User: The target is a response regulatory domain-containing protein from Roseobacteraceae.

Target sequence: MTIKILHLDDDPDILEIGRMALELNGVFDILQCMSGSEAVEAAKSFRPHVMLLDMMLPGTTGISVVEDLRRVPGLSQTPVIFMTARVQKDEVEKLMESGAAGVIPKPFDPVTLGGTILDILDQTAGEDTLAQAAGPS

Starting minibinder sequence: MSLFKKLMEGNKPAYEEFRDLYSKYNAKTKESAIKFLAELFGNEEIYEKLRKMSEKELIRFAGKMFRKLEEFIIRYLNQ

The predicted pose of the binder on its target:
Amino acid sequence: MTIKILHLDDDPDILEIGRMALELNGVFDILQCMSGSEAVEAAKSFRPHVMLLDMMLPGTTGISVVEDLRRVPGLSQTPVIFMTARVQKDEVEKLMESGAAGVIPKPFDPVTLGGTILDILDQTAGEDTLAQAAGPS
Amino acid sequence: MSLFKKLMEGNKPAYEEFRDLYSKYNAKTKESAIKFLAELFGNEEIYEKLRKMSEKELIRFAGKMFRKLEEFIIRYLNQ
Repeated sequence: MTIKILHLDDDPDILEIGRMALELNGVFDILQCMSGSEAVEAAKSFRPHVMLLDMMLPGTTGISVVEDLRRVPGLSQTPVIFMTARVQKDEVEKLMESGAAGVIPKPFDPVTLGGTILDILDQTAGEDTLAQAAGPS
Repeated sequence: MSLFKKLMEGNKPAYEEFRDLYSKYNAKTKESAIKFLAELFGNEEIYEKLRKMSEKELIRFAGKMFRKLEEFIIRYLNQ
């Protein structure tokens, strides 16, 4: 079973480096987008298991794109991992409080990127009951 | 801090070190590709992953990584 990743970054070099890094694991199916609108549209049919989103996008932010993605039917609970150069503790805490499954600092390590994503997904799967209970009451 | 991370952060001395590294190892064999990548990423986990890769995979990965980072460096220097 492959894990479907929607990967959003406006830099084509970062996208290619990310694809190369994720291919080392051999367990991912990767759809890459360069804009938030492209990502929202693609997510409707791709149905990702995890969304890997750059925080710094032209004219918007990763947080705004998440708001749009979570309005797509079936994606409201899909794990979101932000990639950001701003990793001060309070900023990371705000992202986690907003419901992010994890935060990966930029620049990322191509050797460990896929493993980090898998670790985050394992921890999120162990917390599914709590996250679902917080959503529906 | 790894040479890869220094490059991605725009560390100018790292750009010269990177070009010297690829010239030194050339990455045309399994052994030289491993040496190039291990020094570039500076991460102990990478040795185990690299040793499991075929020679064809390693040479392809090292070449693609070099090309992408070289393109990144050229774009940065032209700003």

All structures and binding outcomes here are computed predictions, not assay results.

For the first trial, would you keep a binder with F4R and E45I or drop it?

Model: Drop it; predicted binding suffers greatly. In the starting design, binder Phe4 rests against target Pro110, while binder Glu45 only grazes target Val111 and Thr112. The variant cannot be placed reliably, so its contacts are unknown. Charged arginine may be a poor partner for the nonpolar proline ring, but either edit could be responsible.

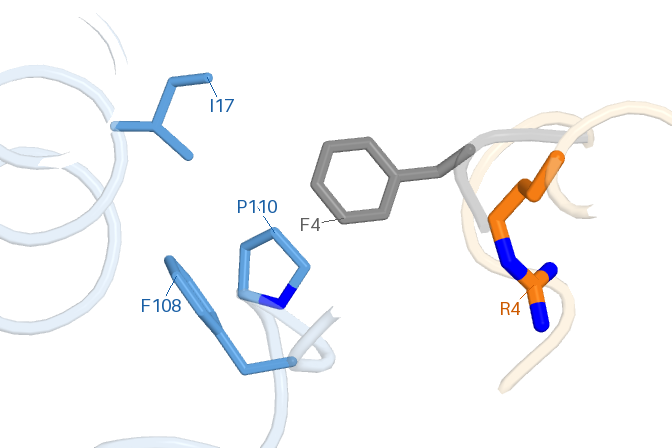
F4R near target Ile17, Phe108 and Pro110, overlaid on the earlier pose, with the old side chain gray, the new one orange and target residues blue. Only one of the repeated predictions is pictured each time, with dashes for its possible hydrogen bonds; the text goes by what most predictions agree on, which may be fewer bonds.

User: What does F72I do to binding?

Model: It strengthens predicted binding, and this variant becomes the parent sequence. Phe72, in the binder's fifth helix, makes no consistent contact with the target, whereas Ile72 sits against target Asp13. The smaller, branched side chain probably fits this edge of the interface better.

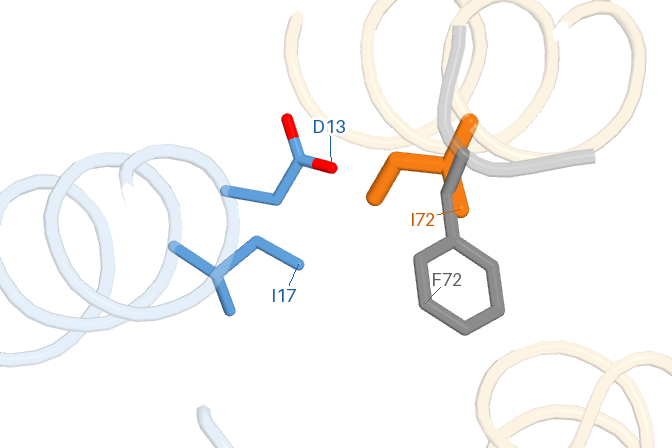
F72I with target Asp13 and Ile17.

User: Evaluate the effect of K68Y with I72A on affinity.

Model: Predicted affinity decreases sharply. Binder Lys68 forms salt bridges with target Asp13 and Glu16 and lies against Ile17. Tyr68 instead meets target Ile14, Ile17 and Pro107 and hydrogen bonds to the Phe108 backbone, while binder Ala72 trades Asp13 for Pro107. The binder shifts, and its first helix loses several contacts. Removing the positive charge is a plausible cause, though the edits are not separated here.

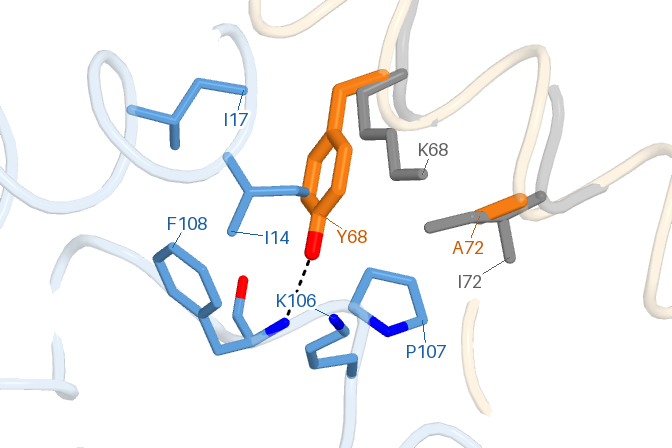
K68Y and I72A with target Ile14, Ile17, Lys106, Pro107 and Phe108, the old binder overlaid on the new pose.

User: Report the expected outcome of M65E relative to the parent sequence.

Model: Binding is likely to be severely impaired. Binder Met65 lies against target Met20 and Pro110, and with glutamate there, no dependable pose emerges. Burying a carboxylate among nonpolar side chains strips away its water without offering a partner, which probably explains the loss.

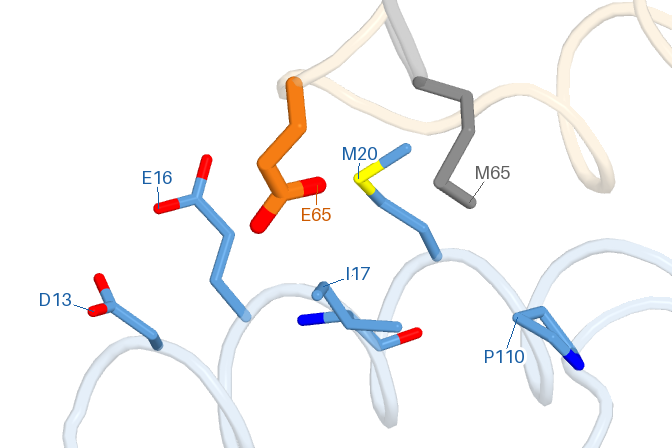
M65E overlaid on the earlier pose, with target Asp13, Glu16, Ile17, Met20 and Pro110.

User: Is the variant with F41L and E57K a stronger binder than the parent sequence?

Model: Yes, it is predicted to be stronger, and both edits carry forward. Leu41, in the binder's third helix, keeps phenylalanine's contacts with target Pro110 and Val111 and also reaches Asp109. Binder Glu57 has no regular partner, but Lys57 leans on target Leu24 and hydrogen bonds to its backbone, which suits a long side chain tipped with a donor. Binder Met65 loses touch with target Met20. Either edit, or both, could supply the gain.

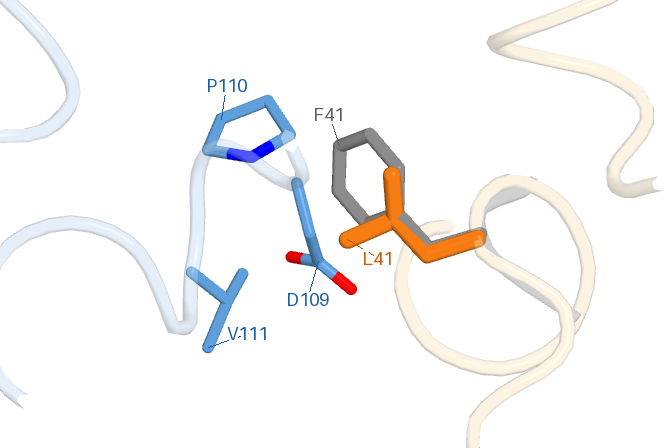
F41L with target Asp109, Pro110 and Val111.

User: Would you keep or drop the combination of M8L, L58V and M65L?

Model: Keep it; predicted binding improves, making this the parent sequence. Binder Leu8 retains methionine's contact with target Pro107 but gives up Ile17. At binder position 65, leucine meets target Ile17 where methionine meets Pro110, so that spot stays nonpolar. Neither Leu58 nor Val58 engages the target consistently. The contacts do not show which edit helps.

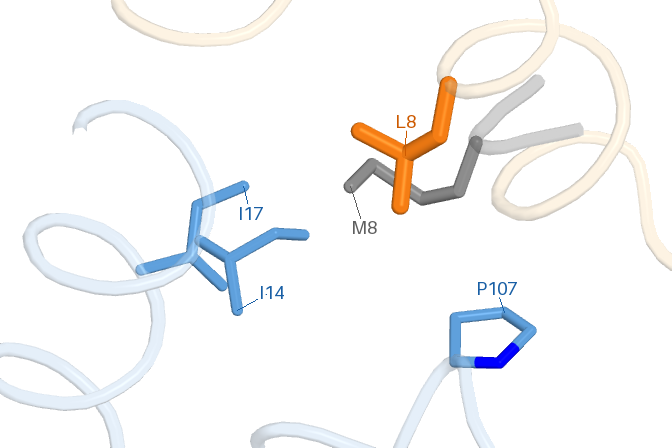
M8L with target Ile14, Ile17 and Pro107.

User: What do F4Y and K49E do to binding?

Model: Together they strengthen predicted binding, and both join the parent sequence. Binder Phe4 touches target Ile17, Pro107 and Pro110. Tyr4 keeps Pro110 and adds a hydrogen bond to the target's Phe108 backbone, presumably through its hydroxyl. In the binder's fourth helix, Glu49 settles against target Thr112, which Lys49 only brushes. Both changes could contribute.

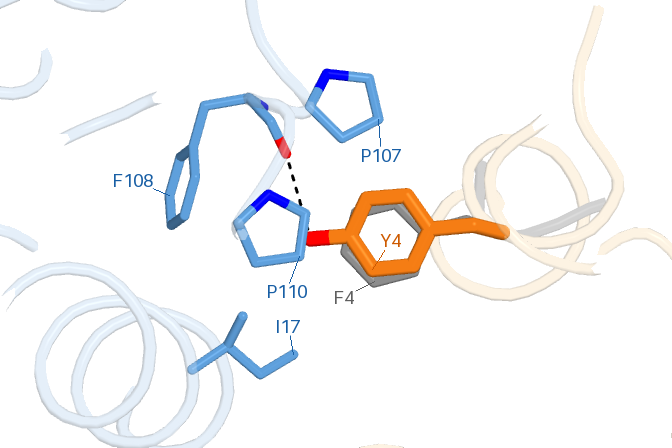
F4Y with target Ile17, Pro107, Phe108 and Pro110.

User: Evaluate the effect of I34T, K64R and L77D on affinity.

Model: There is no discernible effect on predicted affinity, so the parent sequence stays. Like lysine, binder Arg64 rests on target Met20, and it adds a salt bridge to Glu23. Binder positions 34 and 77 have no lasting target contact before or after. Elsewhere, binder Glu49 reaches target Val111, and binder Glu71 no longer crowds the like charge of target Glu16. These apparent gains bring no net benefit.

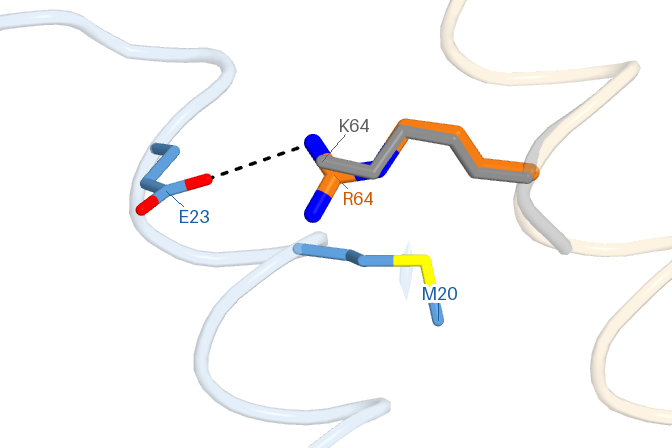
K64R with target Met20 and Glu23.

User: What outcome do you expect from L8M relative to the parent sequence?

Model: Binding is likely comparable, and Leu8 stays. Restoring methionine keeps the contact with target Pro107 and regains Ile17. Binder Leu65 also picks up target Pro110, while binder Glu49 loses Thr112. Either nonpolar side chain seems to serve, which hints that M8L is not the main source of the earlier gain.

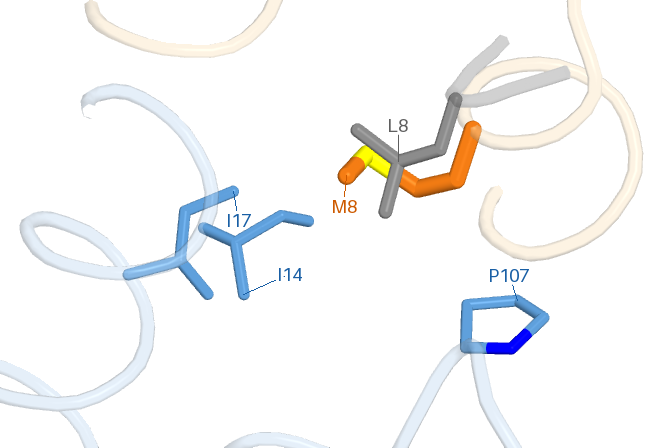
L8M with target Ile14, Ile17 and Pro107.

User: Does the variant with E31K and L77D bind more strongly than the parent sequence?

Model: No, it is predicted to be weaker and is set aside. Neither binder position engages the target with its old or new residue, and binder Glu49 loses its contact with target Thr112. That hardly explains the result, since the same contact disappears harmlessly with L8M. L77D also appears in an earlier neutral variant, so suspicion leans toward E31K, without proof.

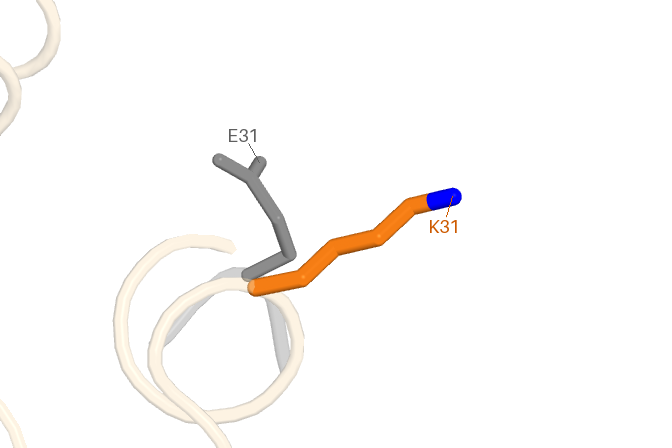
E31K, with no target residue close enough to be drawn.

User: Would you keep or drop L8M combined with K64R?

Model: Either way; predicted binding doesn't shift, so the parent sequence stands. Binder Met8 again adds target Ile17 to the Pro107 contact, and binder Arg64 again holds Met20 while pairing with Glu23. That salt bridge may gain little because both charges are already well solvated by water.

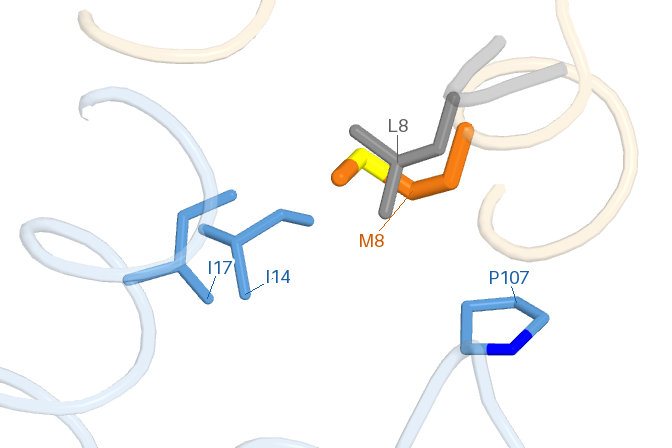
L8M beside target Ile14, Ile17 and Pro107.

User: What does E48D do to binding?

Model: Nothing notable; predicted binding holds steady, and the edit is not adopted. Neither Glu48 nor Asp48, in the binder's fourth helix, has a persistent target contact. Shortening such a side chain while keeping its charge would be expected to matter little.

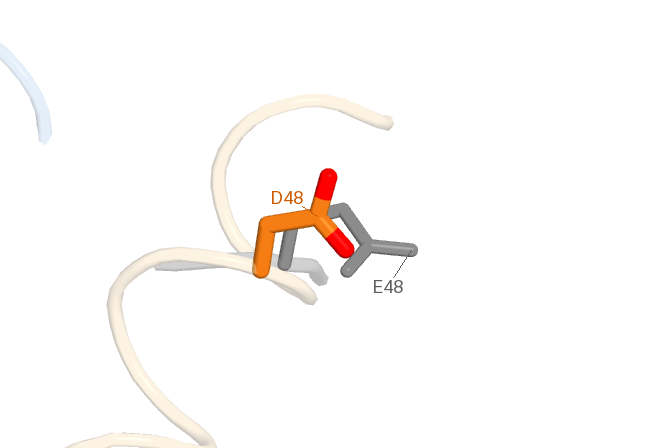
E48D, with no target residue near enough to show.

User: Evaluate the effect of K68H on affinity.

Model: Predicted affinity falls steeply. Binder Lys68 lies along target Ile17 and Met20 and forms salt bridges with Asp13 and Glu16, whereas His68 only skims Ile17 and Pro107. The binder shifts, losing the hydrogen bond from its Asn43 to target Asp109, and a new salt bridge from its Arg60 to target Glu16 does not compensate. This edit isolates position 68. Histidine is shorter and mostly uncharged, so, taken with the tyrosine variant, it suggests that the site needs lysine's reach and charge.

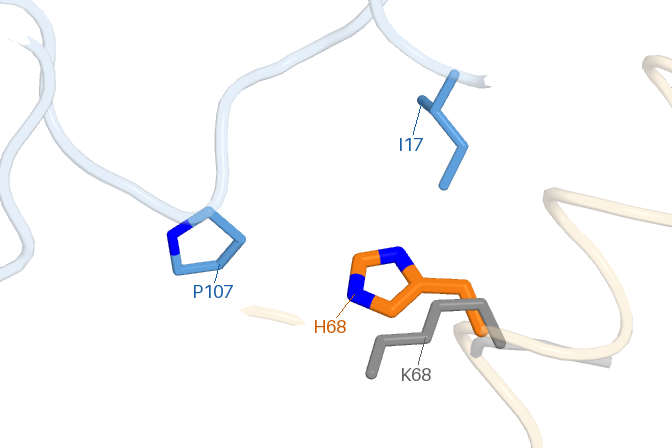
K68H with target Ile17 and Pro107, the old binder overlaid on the new pose.

User: Report the expected outcome of F61I with R75Y relative to the parent sequence.

Model: Binding is likely to be greatly impaired. Binder Phe61 spans target Met20, Leu24, Pro110 and Val111, and binder Arg75 forms a salt bridge with target Asp13. The variant has no trustworthy placement. Isoleucine may be too small to cover that nonpolar patch, and tyrosine lacks the charge for the salt bridge, but their shares of the loss are unknown.

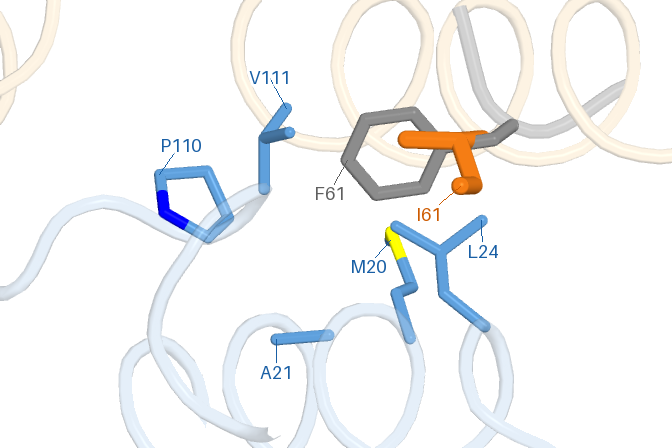
F61I overlaid on the earlier pose, with target Met20, Ala21, Leu24, Pro110 and Val111.

User: Is the variant with E49P and L50E stronger than the parent sequence?

Model: No, it is predicted to be much weaker. Binder Pro49 lacks glutamate's contact with target Thr112, and binder Glu50 takes leucine's place against target Val111. Proline can disrupt a helix, and glutamate puts a charge against a nonpolar side chain, so either could do the damage.

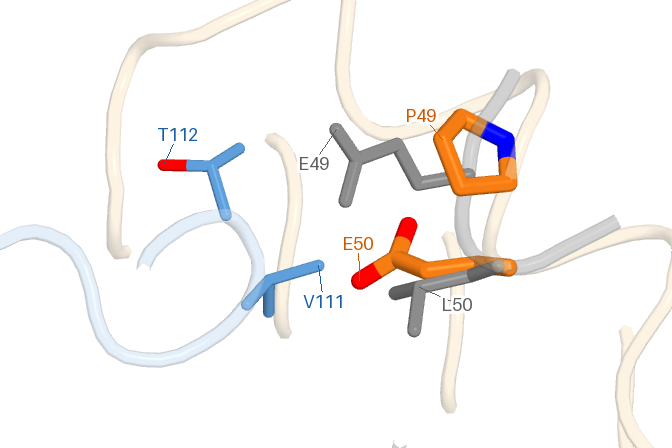
E49P and L50E with target Val111 and Thr112.

User: Would you keep or drop a variant with E49H, F61I and K64W?

Model: Drop it; predicted binding suffers badly, and the binder adopts a different pose. Binder position 49 moves from target Thr112 to Val111. Binder Ile61 keeps target Met20 and Pro110 and gains Ile17, but loses Leu24 and Val111. Binder Trp64 leaves lysine's partner, target Met20, for Ile14, Ile17, Pro107, Phe108 and Pro110. The bulky ring may favor a poorer arrangement, though no edit can be singled out.

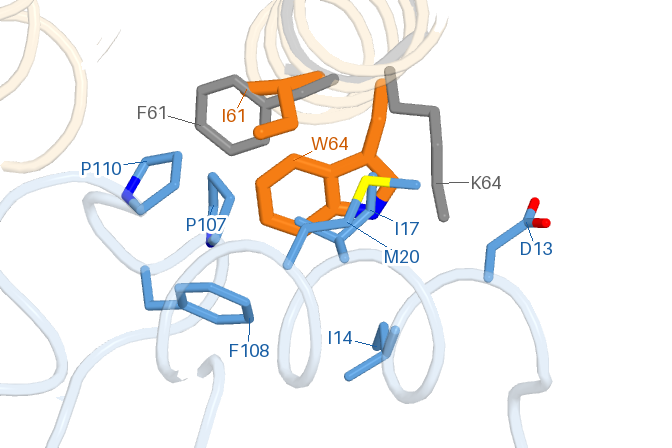
F61I and K64W with target Asp13, Ile14, Ile17, Met20, Pro107, Phe108 and Pro110, the old binder overlaid on the new pose.

User: Which design is best overall?

Model: The parent sequence carrying F4Y, M8L, F41L, K49E, E57K, L58V, M65L and F72I. It is predicted to bind far better than the starting design, with a confidently modelled interface.

Final sequence: MSLYKKLLEGNKPAYEEFRDLYSKYNAKTKESAIKFLAELLGNEEIYEELRKMSEKKVIRFAGKLFRKLEEIIIRYLNQ

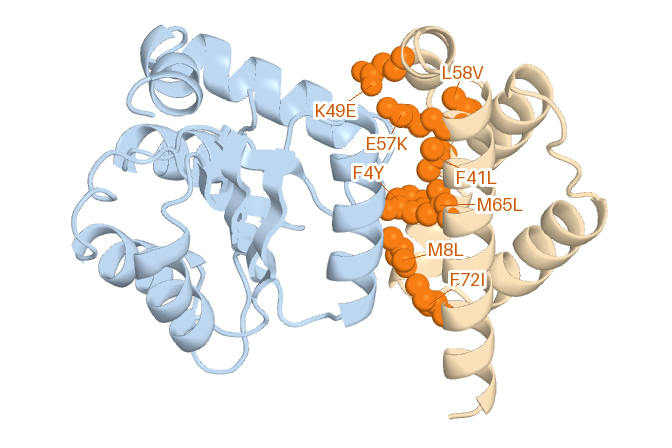
The final complex, with the target pale blue, the binder pale orange and side chains that differ from the start as orange spheres.

User: What does this target want from a binder?

Model: The predictions favor nonpolar cover for the target's Ile17, Met20, Leu24, Pro107, Pro110 and Val111. The binder supplies it with Phe61 in the middle, leucines at 41 and 50, and leucine or methionine at 8 and 65. Beside that patch, target Asp13 and Glu16 appear to want long, positive side chains. Binder Lys68 has the clearest support, with Arg75 alongside, and isoleucine is favored over phenylalanine at 72.

Around the rim, the best design hydrogen bonds to the target through binder Tyr4, Asn43 and Lys57 and places Glu49 against target Thr112, though none of these is tested alone. Lysine or arginine seems acceptable at binder position 64.

The predictions argue most directly against a negative charge at binder position 65 and against trading Lys68 for a ring. On evidence from combined edits, they also disfavor charges at 4 and 50, proline at 49, tryptophan at 64, and shrinking Phe61.